Q: The target is single-stranded DNA-binding protein from Ruoffia: MNKAMYVGRIVRDVKRNKVGQNGRVVNNVIAINHYQKDANGERRADFIPFVAWNHLADLLHNYTAKGQQIAITGKMQSRKYTDSDNNDRYVIECLVEELTLLQSRDSDDSKQKQTDNNQVEQTQSADIQIDEESIRAVMN

The starting minibinder is: DEAEVAYLLSLVRRMSSAELAAFIDALSDRFPGDQEIQRNLNYALAFLLPAEDDPGNAARNRQETYGVFASIFRRVERLRQ

Modelled complex:
């Protein structure tokens, strides 16, 4: 049996992407607050990456936004990547199977479907070479 | 080419957490249909979001972040072919 259940808040702006002819996907992170405080009196959070496909991606896109509380169930999947030292590493993400919308749409006010993804301003000063080099190297 | 990946990683090492989060968003927008990149960026963000702890946790989180970006940069290099 492989089943996970989380109640938490959506961490990133909700973006729905197309995959293939009819596929839709949302990749995001759910933040889950600990109910116990740590030794410093702070509540910590766990951050769980999740992926939702097709109808569930549509529900997230149409009815949720960054910061909103949701409940998900699904299964944890492992995948492998190769790190900078050429070592294989395994990561775990939640494949969502069920989604429950927990917040009233009126009380949050944050129904932003706007994807100002191009609005990430790199208001970067030109004398900091890191941002310019990064943009040139990856944006091509 | 691994030399190019190492160079790109040197740029990432110089970024603050806020700069890295902004860079993740920019990469996400640049490659919207690439699920390998999107999943890896999403995972890298999950390493950045925990409150930074003592040096042991910070060092581990930084190494995981570099590993994820190495995978991303290798894919970007292949796509530039």
């Amino acid at each position: 049996m492989n089943k996970a259940m989380y109640v938490g808040r959506i961490v990133r702006d909700v973006k729905r992407n197309k995959v293939g002819q009819n596929g839709r996907v949302v990749n995001n992170v759910i933040a889950i607050n600990h109910y116990q405080k740590d030794a410093n009196g702070e509540r910590r959070a766990d951050f769980i990456p999740f992926v939702a496909w097709n109808h569930l991606a549509d529900l997230l896109h149409n009815y949720t936004a960054k910061g909103q509380q949701i409940a998900i169930t699904g299964k944890m999947q492992s995948r492998k990547y190769t790190d900078s030292d050429n070592n294989d590493r395994y990561v775990i993400e939640c494949l969502v199977e069920e989604l429950t919308l927990l917040q009233s749409r009126d009380s949050d006010d944050s129904k932003q479907k706007q994807t100002d993804n191009n609005q990430v301003e790199q208001t970067q000063s030109a004398d900091i070479q890191i941002d310019e080099e990064s943009i040139r190297a990856v944006m091509n | 080419d691994e030399a190019e990946v190492a160079y790109l990683l040197s740029l990432v090492r110089r970024m603050s957490s806020a700069e890295l989060a902004a860079f993740i968003d920019a990469l996400s927008d640049r490659f919207p249909g690439d699920q390998e990149i999107q999943r890896n960026l999403n995972y890298a963000l999950a390493f950045l979001l925990p409150a930074e702890d003592d040096p042991g946790n910070a060092a581990r989180n930084r190494q995981e972040t570099y590993g994820v970006f190495a995978s991303i940069f290798r894919r970007v290099e292949r796509l530039r072919q």

A: All structures and effects on binding discussed here are computed predictions, not measurements.

Q: Do the binder substitutions Asp25Leu, Gln35Met, Asp53Glu and Arg74Gln weaken the interaction?

A: Yes, the predicted interaction weakens greatly. Originally, binder Asp25 and Asp53 form salt bridges with target Arg12 and Arg44, Gln35 hydrogen-bonds to target Asn27, and Arg74 to the backbone of target Thr82 and Asp83. The mutant cannot be placed reliably, leaving the cause unresolved.

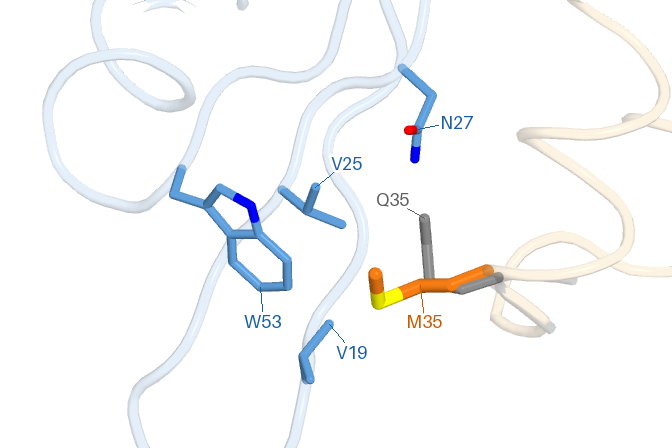
Gln35Met, with the old side chain gray, the new one orange, and target residues including Val25 and Asn27 blue. The close-ups each come from a single predicted structure, whose polar contacts are dashed; only those that persist from model to model count as bonds in the text.

Q: Would swapping the baseline for the Pro50Ala mutant improve our hit?

A: Yes, a large predicted improvement, making it the baseline. Alanine keeps little of proline's packing against target Phe47, but binder Tyr43 gains contacts with target Arg79 and Glu93. A small, helix-friendly residue may let helix 3 settle better.

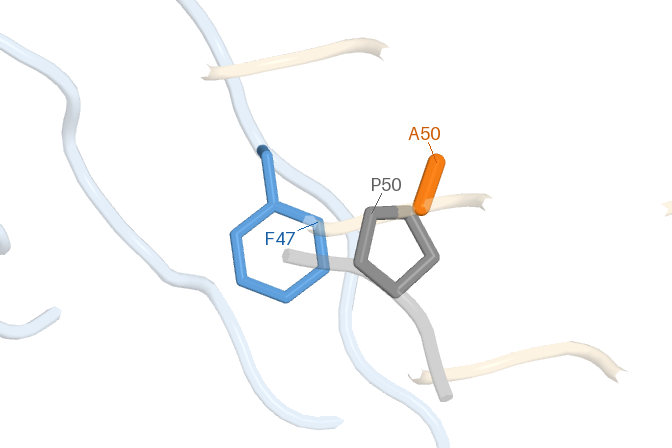
Pro50Ala beside target Phe47.

Q: Evaluate Asn42Asp, Asp53Glu and Arg74Ser: better binder, worse, or equivalent?

A: Worse, as modelled. Binder Asp42 turns a hydrogen bond with target Arg12 into a salt bridge, and Glu53 keeps similar contacts. However, Ser74 loses the bonds to the target backbone at Thr82 and Asp83, which may outweigh the new charge pair.

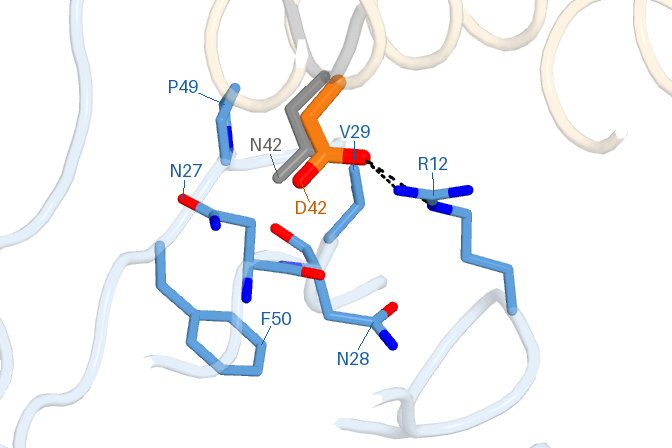
Asn42Asp among target Arg12, Asn27, Asn28 and Val29.

Q: Does Ala18Arg weaken the interaction?

A: No, predicted binding is essentially unaffected, and the baseline stays. On helix 2, alanine only grazes target Ala126 and arginine only grazes target Asp127, so neither seems to contribute much.

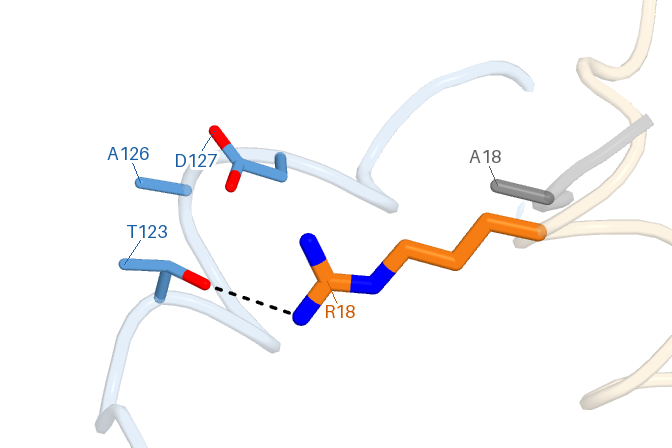
Ala18Arg near target Ala126 and Asp127.

Q: Would adopting Leu8Arg, Asn42Ser and Leu49Ala improve our hit?

A: Yes, a predicted improvement, and all three carry forward. Binder Arg8 loosens contact with target Val138, Ser42 gives up asparagine's hydrogen bonds, and Ala49 keeps target Phe47 but loses Val11. Meanwhile, binder Leu45 and Ala46 gain packing against target Val11 and Val29, and binder Asp25 pairs with target Lys15. Smaller side chains may seat helix 3 better, though no substitution is isolated.

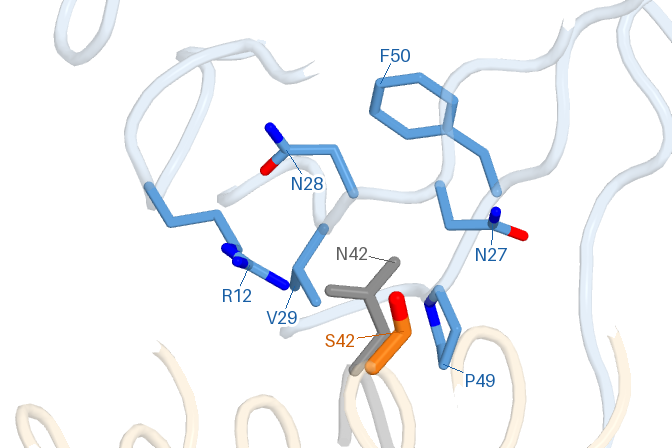
Asn42Ser facing target Asn27, Asn28, Val29 and Pro49.

Q: Is the mutant with Gln38Val, Asp54Ser and Glu64Asp better, worse, or equivalent?

A: A far worse binder in the prediction. In the baseline, Gln38 rests against target Asn27, Asp54 against target Arg44, and Glu64 pairs with target Arg89. All three side chains shorten and may lose reach, but there is no dependable mutant complex to confirm that.

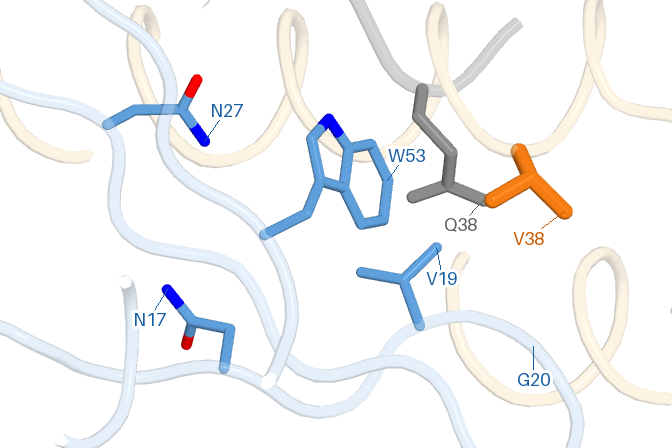
Gln38Val near target Asn17 and Asn27.

Q: Do Asp25Thr, Gln38Leu, Asp53Gly and Ala70Ser weaken the interaction?

A: Yes, predicted binding falls sharply, and the mutant's placement is uncertain. It removes binder Asp25, which pairs with target Arg12 and Lys15, and the Asp53 side chain, which bonds to the backbone of target Ala45. Glycine may also loosen helix 3. The other substitutions alter residues lying against target Asn27 and Ser84.

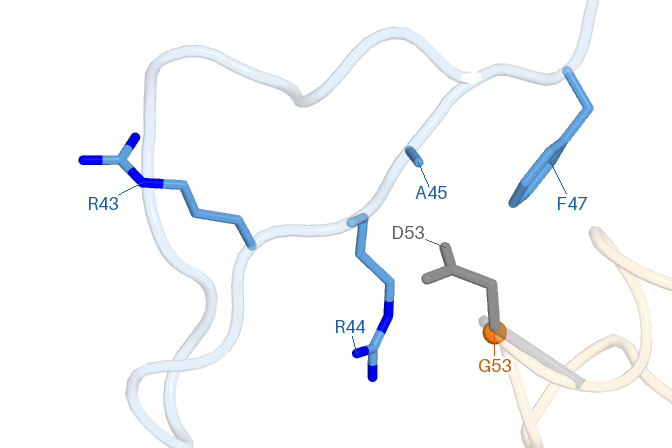
Asp53Gly, overlaid on the baseline's pose, with target Arg44, Ala45 and Phe47.

Q: Would switching to Arg8Met, Gln38Ser and Gly67Ile improve our hit?

A: No, a large predicted setback. Binder Met8 meets target Val138, Ser38 trades target Asn27 for Asn17, and Ile67 reaches target Asp83 and Arg89. Yet binder Asp25, Ala70 and Arg74 lose their links to target Lys15, Ser84 and Thr82, respectively. The added bulk at position 67 may displace helix 4.

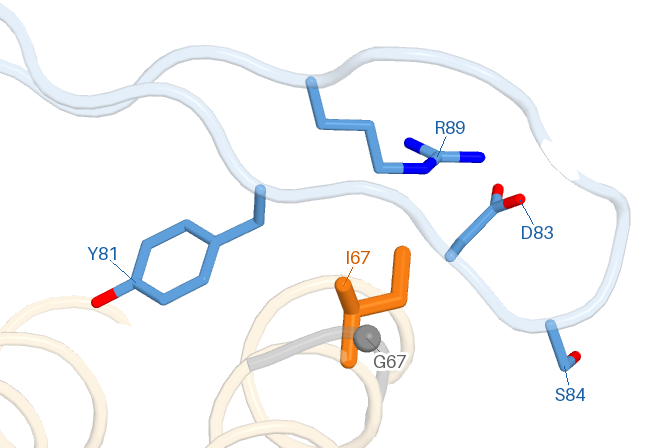
Gly67Ile beside target Tyr81, Asp83, Ser84 and Arg89.

Q: Evaluate Arg39Glu, Asn40Ala and Asp53Met: better, worse, or equivalent?

A: Far worse, by the prediction. Binder Arg39 pairs with target Glu93 while near target Arg79; glutamate reverses this, attracting Arg79 but facing a like charge in Glu93. Binder Ala40 loses a hydrogen bond to target Arg79, and Met53 retains only packing with target Phe47. Any of these could contribute.

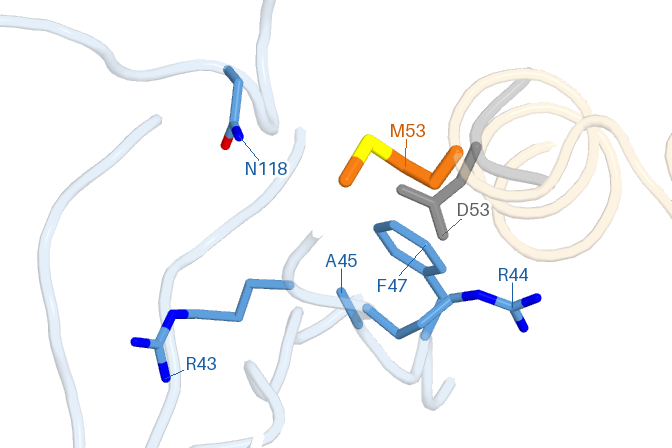
Asp53Met with target Arg44, Ala45 and Phe47.

Q: Does Ala50Glu weaken the interaction?

A: Yes, modelled binding is much weaker. Glutamate still touches target Phe47 and adds a salt bridge to target Arg44, but binder Asp53 loses its backbone hydrogen bond to that arginine. A longer, charged residue seems to disturb this close fit.

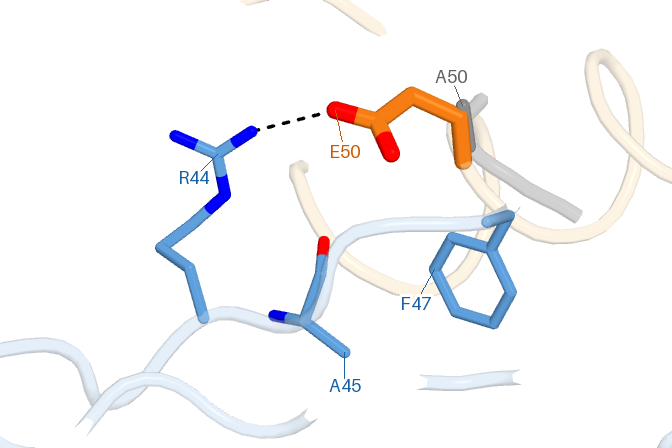
Ala50Glu beside target Arg44, Ala45 and Phe47.

Q: Would taking Ala26Leu, Phe31Tyr, Glu64Asp and Arg80Asn improve our hit?

A: Yes, a computed improvement, and this becomes the baseline. Binder Leu26 packs against target Ile135, where alanine only brushed target Met139, and the binder's own Phe47 gains target Tyr81. Binder Tyr31 and Asn80 make little contact, while Asp64 loses the salt bridge to target Arg89. Added hydrophobic packing plausibly outweighs that loss, but the credit belongs to the set.

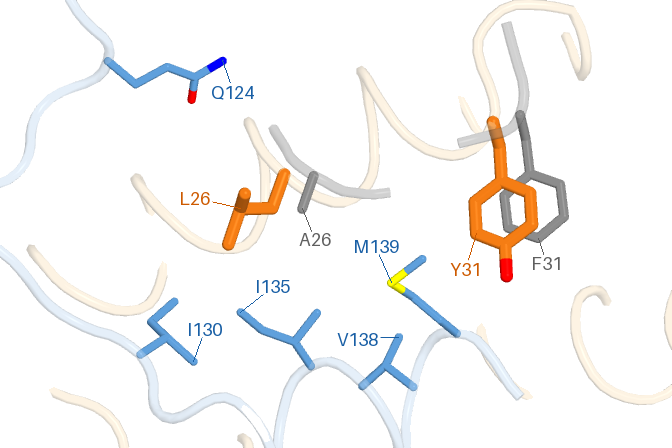
Ala26Leu and Phe31Tyr near target Ile135, Val138 and Met139.

Q: How do Asn40Phe, Ala50Leu, Val68Met and Arg74Thr rate: better, worse, or equivalent?

A: Predicted binding is far worse. Binder Phe40 gains packing against target Tyr81 and Met68 maintains it, but binder Phe47 and Ser71 lose theirs. Leu50 loses target Phe47, and Thr74 drops the bonds to target Thr82 and Asp83. Crowding and lost hydrogen bonds may both matter.

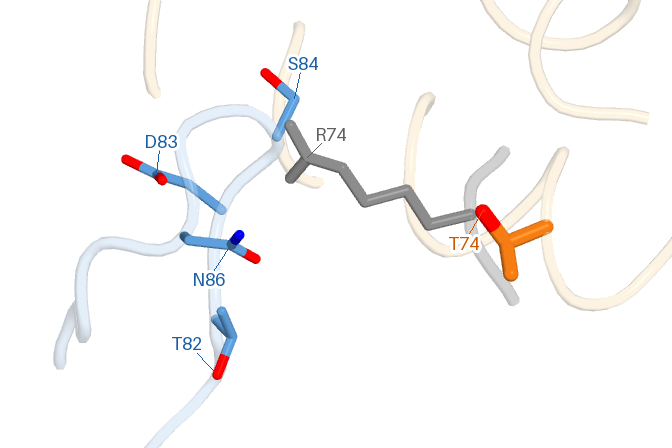
Arg74Thr near target Thr82 and Asp83.

Q: Do Arg8Ser, Phe23Ser and Arg39Asp weaken the interaction?

A: Yes, severely in the prediction. The serines give up binder Arg8's hydrogen bonds to the backbone of target Ala137 and Val138, and Phe23's packing against target Ile130 and Val138. Binder Asp39, like glutamate before it, pairs with target Arg79 but sits near negatively charged Glu93.

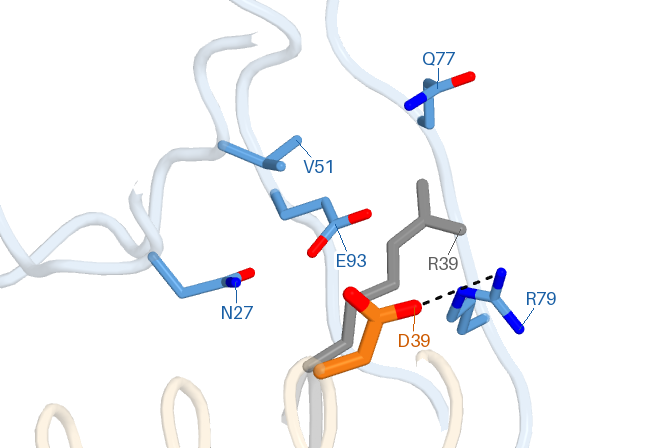
Arg39Asp with target Arg79 and Glu93.

Q: Would swapping the baseline for the Arg39Asn mutant improve our hit?

A: No, a predicted setback. Asparagine removes the like charge beside target Arg79, but also the packing there and the salt bridge to target Glu93. This lone substitution suggests that arginine's contacts are worth more than the repulsion costs.

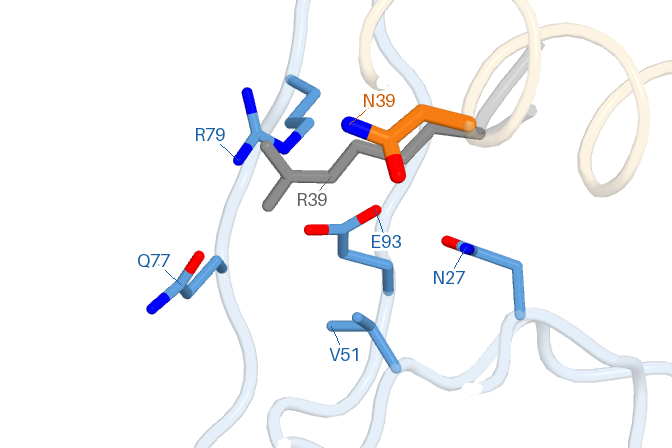
Arg39Asn with target Asn27, Arg79 and Glu93.

Q: Evaluate Leu45Met: better binder, worse, or equivalent?

A: Equivalent, as computed, so leucine stays. Methionine keeps the packing against target Val11 and Arg12 but loses Val29, suggesting that a similarly sized hydrophobic residue serves about as well.

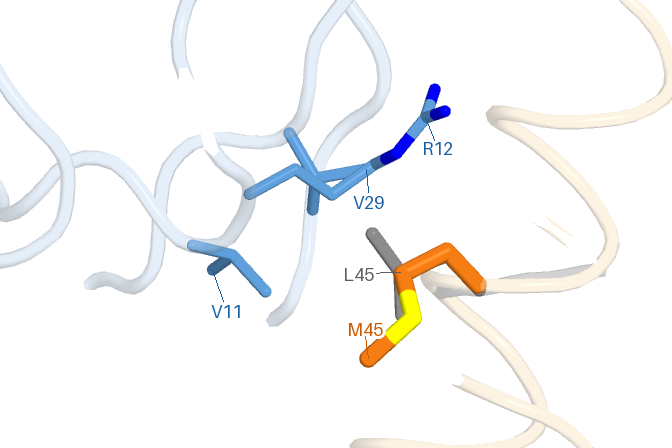
Leu45Met beside target Val11, Arg12 and Val29.

Q: Does Ala46Tyr weaken the interaction?

A: Yes, binding is expected to be much weaker. Binder Ala46 nestles against target Val29, Phe47 and Pro49, where a tyrosine ring probably cannot fit, although no trustworthy mutant arrangement emerges to show it.

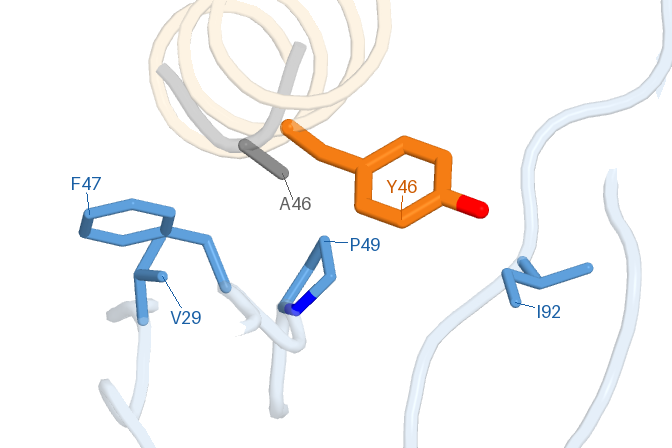
Ala46Tyr among target Val29, Phe47 and Pro49.

Q: Which design comes out best overall?

A: The one carrying Leu8Arg, Ala26Leu, Phe31Tyr, Asn42Ser, Leu49Ala, Pro50Ala, Glu64Asp and Arg80Asn. It has a confidently modelled interface and is predicted to bind far better than the start.

Its sequence is: DEAEVAYRLSLVRRMSSAELAAFIDLLSDRYPGDQEIQRNLSYALAFLAAAEDDPGNAARNRQDTYGVFASIFRRVERLNQ

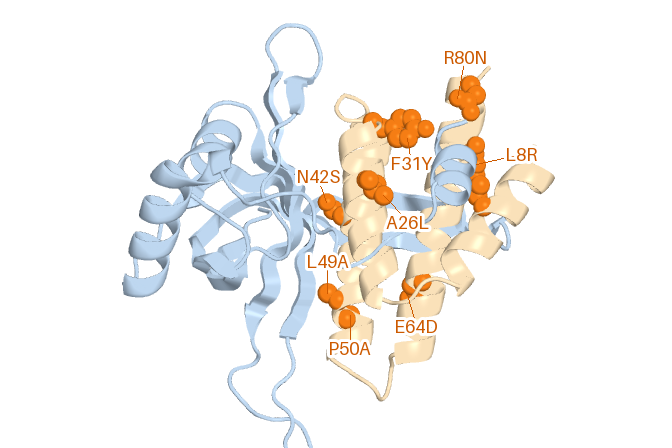
The final complex, target pale blue and binder pale orange, with side chains that differ from the start as orange spheres.

Q: What does this target want from a binder?

A: The predictions favor small residues on helix 3, especially Ala46 and Ala50, against the target's Val29, Phe47 and Pro49 surface. Nearby, they favor leucine or methionine at binder position 45, and Arg39 and Tyr43 engaging target Glu93.

Less directly, combined substitutions support binder Asp25 facing target Arg12 and Lys15, binder Asp53 and Arg74 bonding to the target backbone, and hydrophobic binder Phe23 and Leu26 against target Ile130, Ile135 and Val138.

In the binder, the predictions disfavor proline or glutamate at 50, a bulky ring at 46, and replacing Arg39. They also suggest avoiding new salt bridges that come at the cost of existing packing and hydrogen bonds.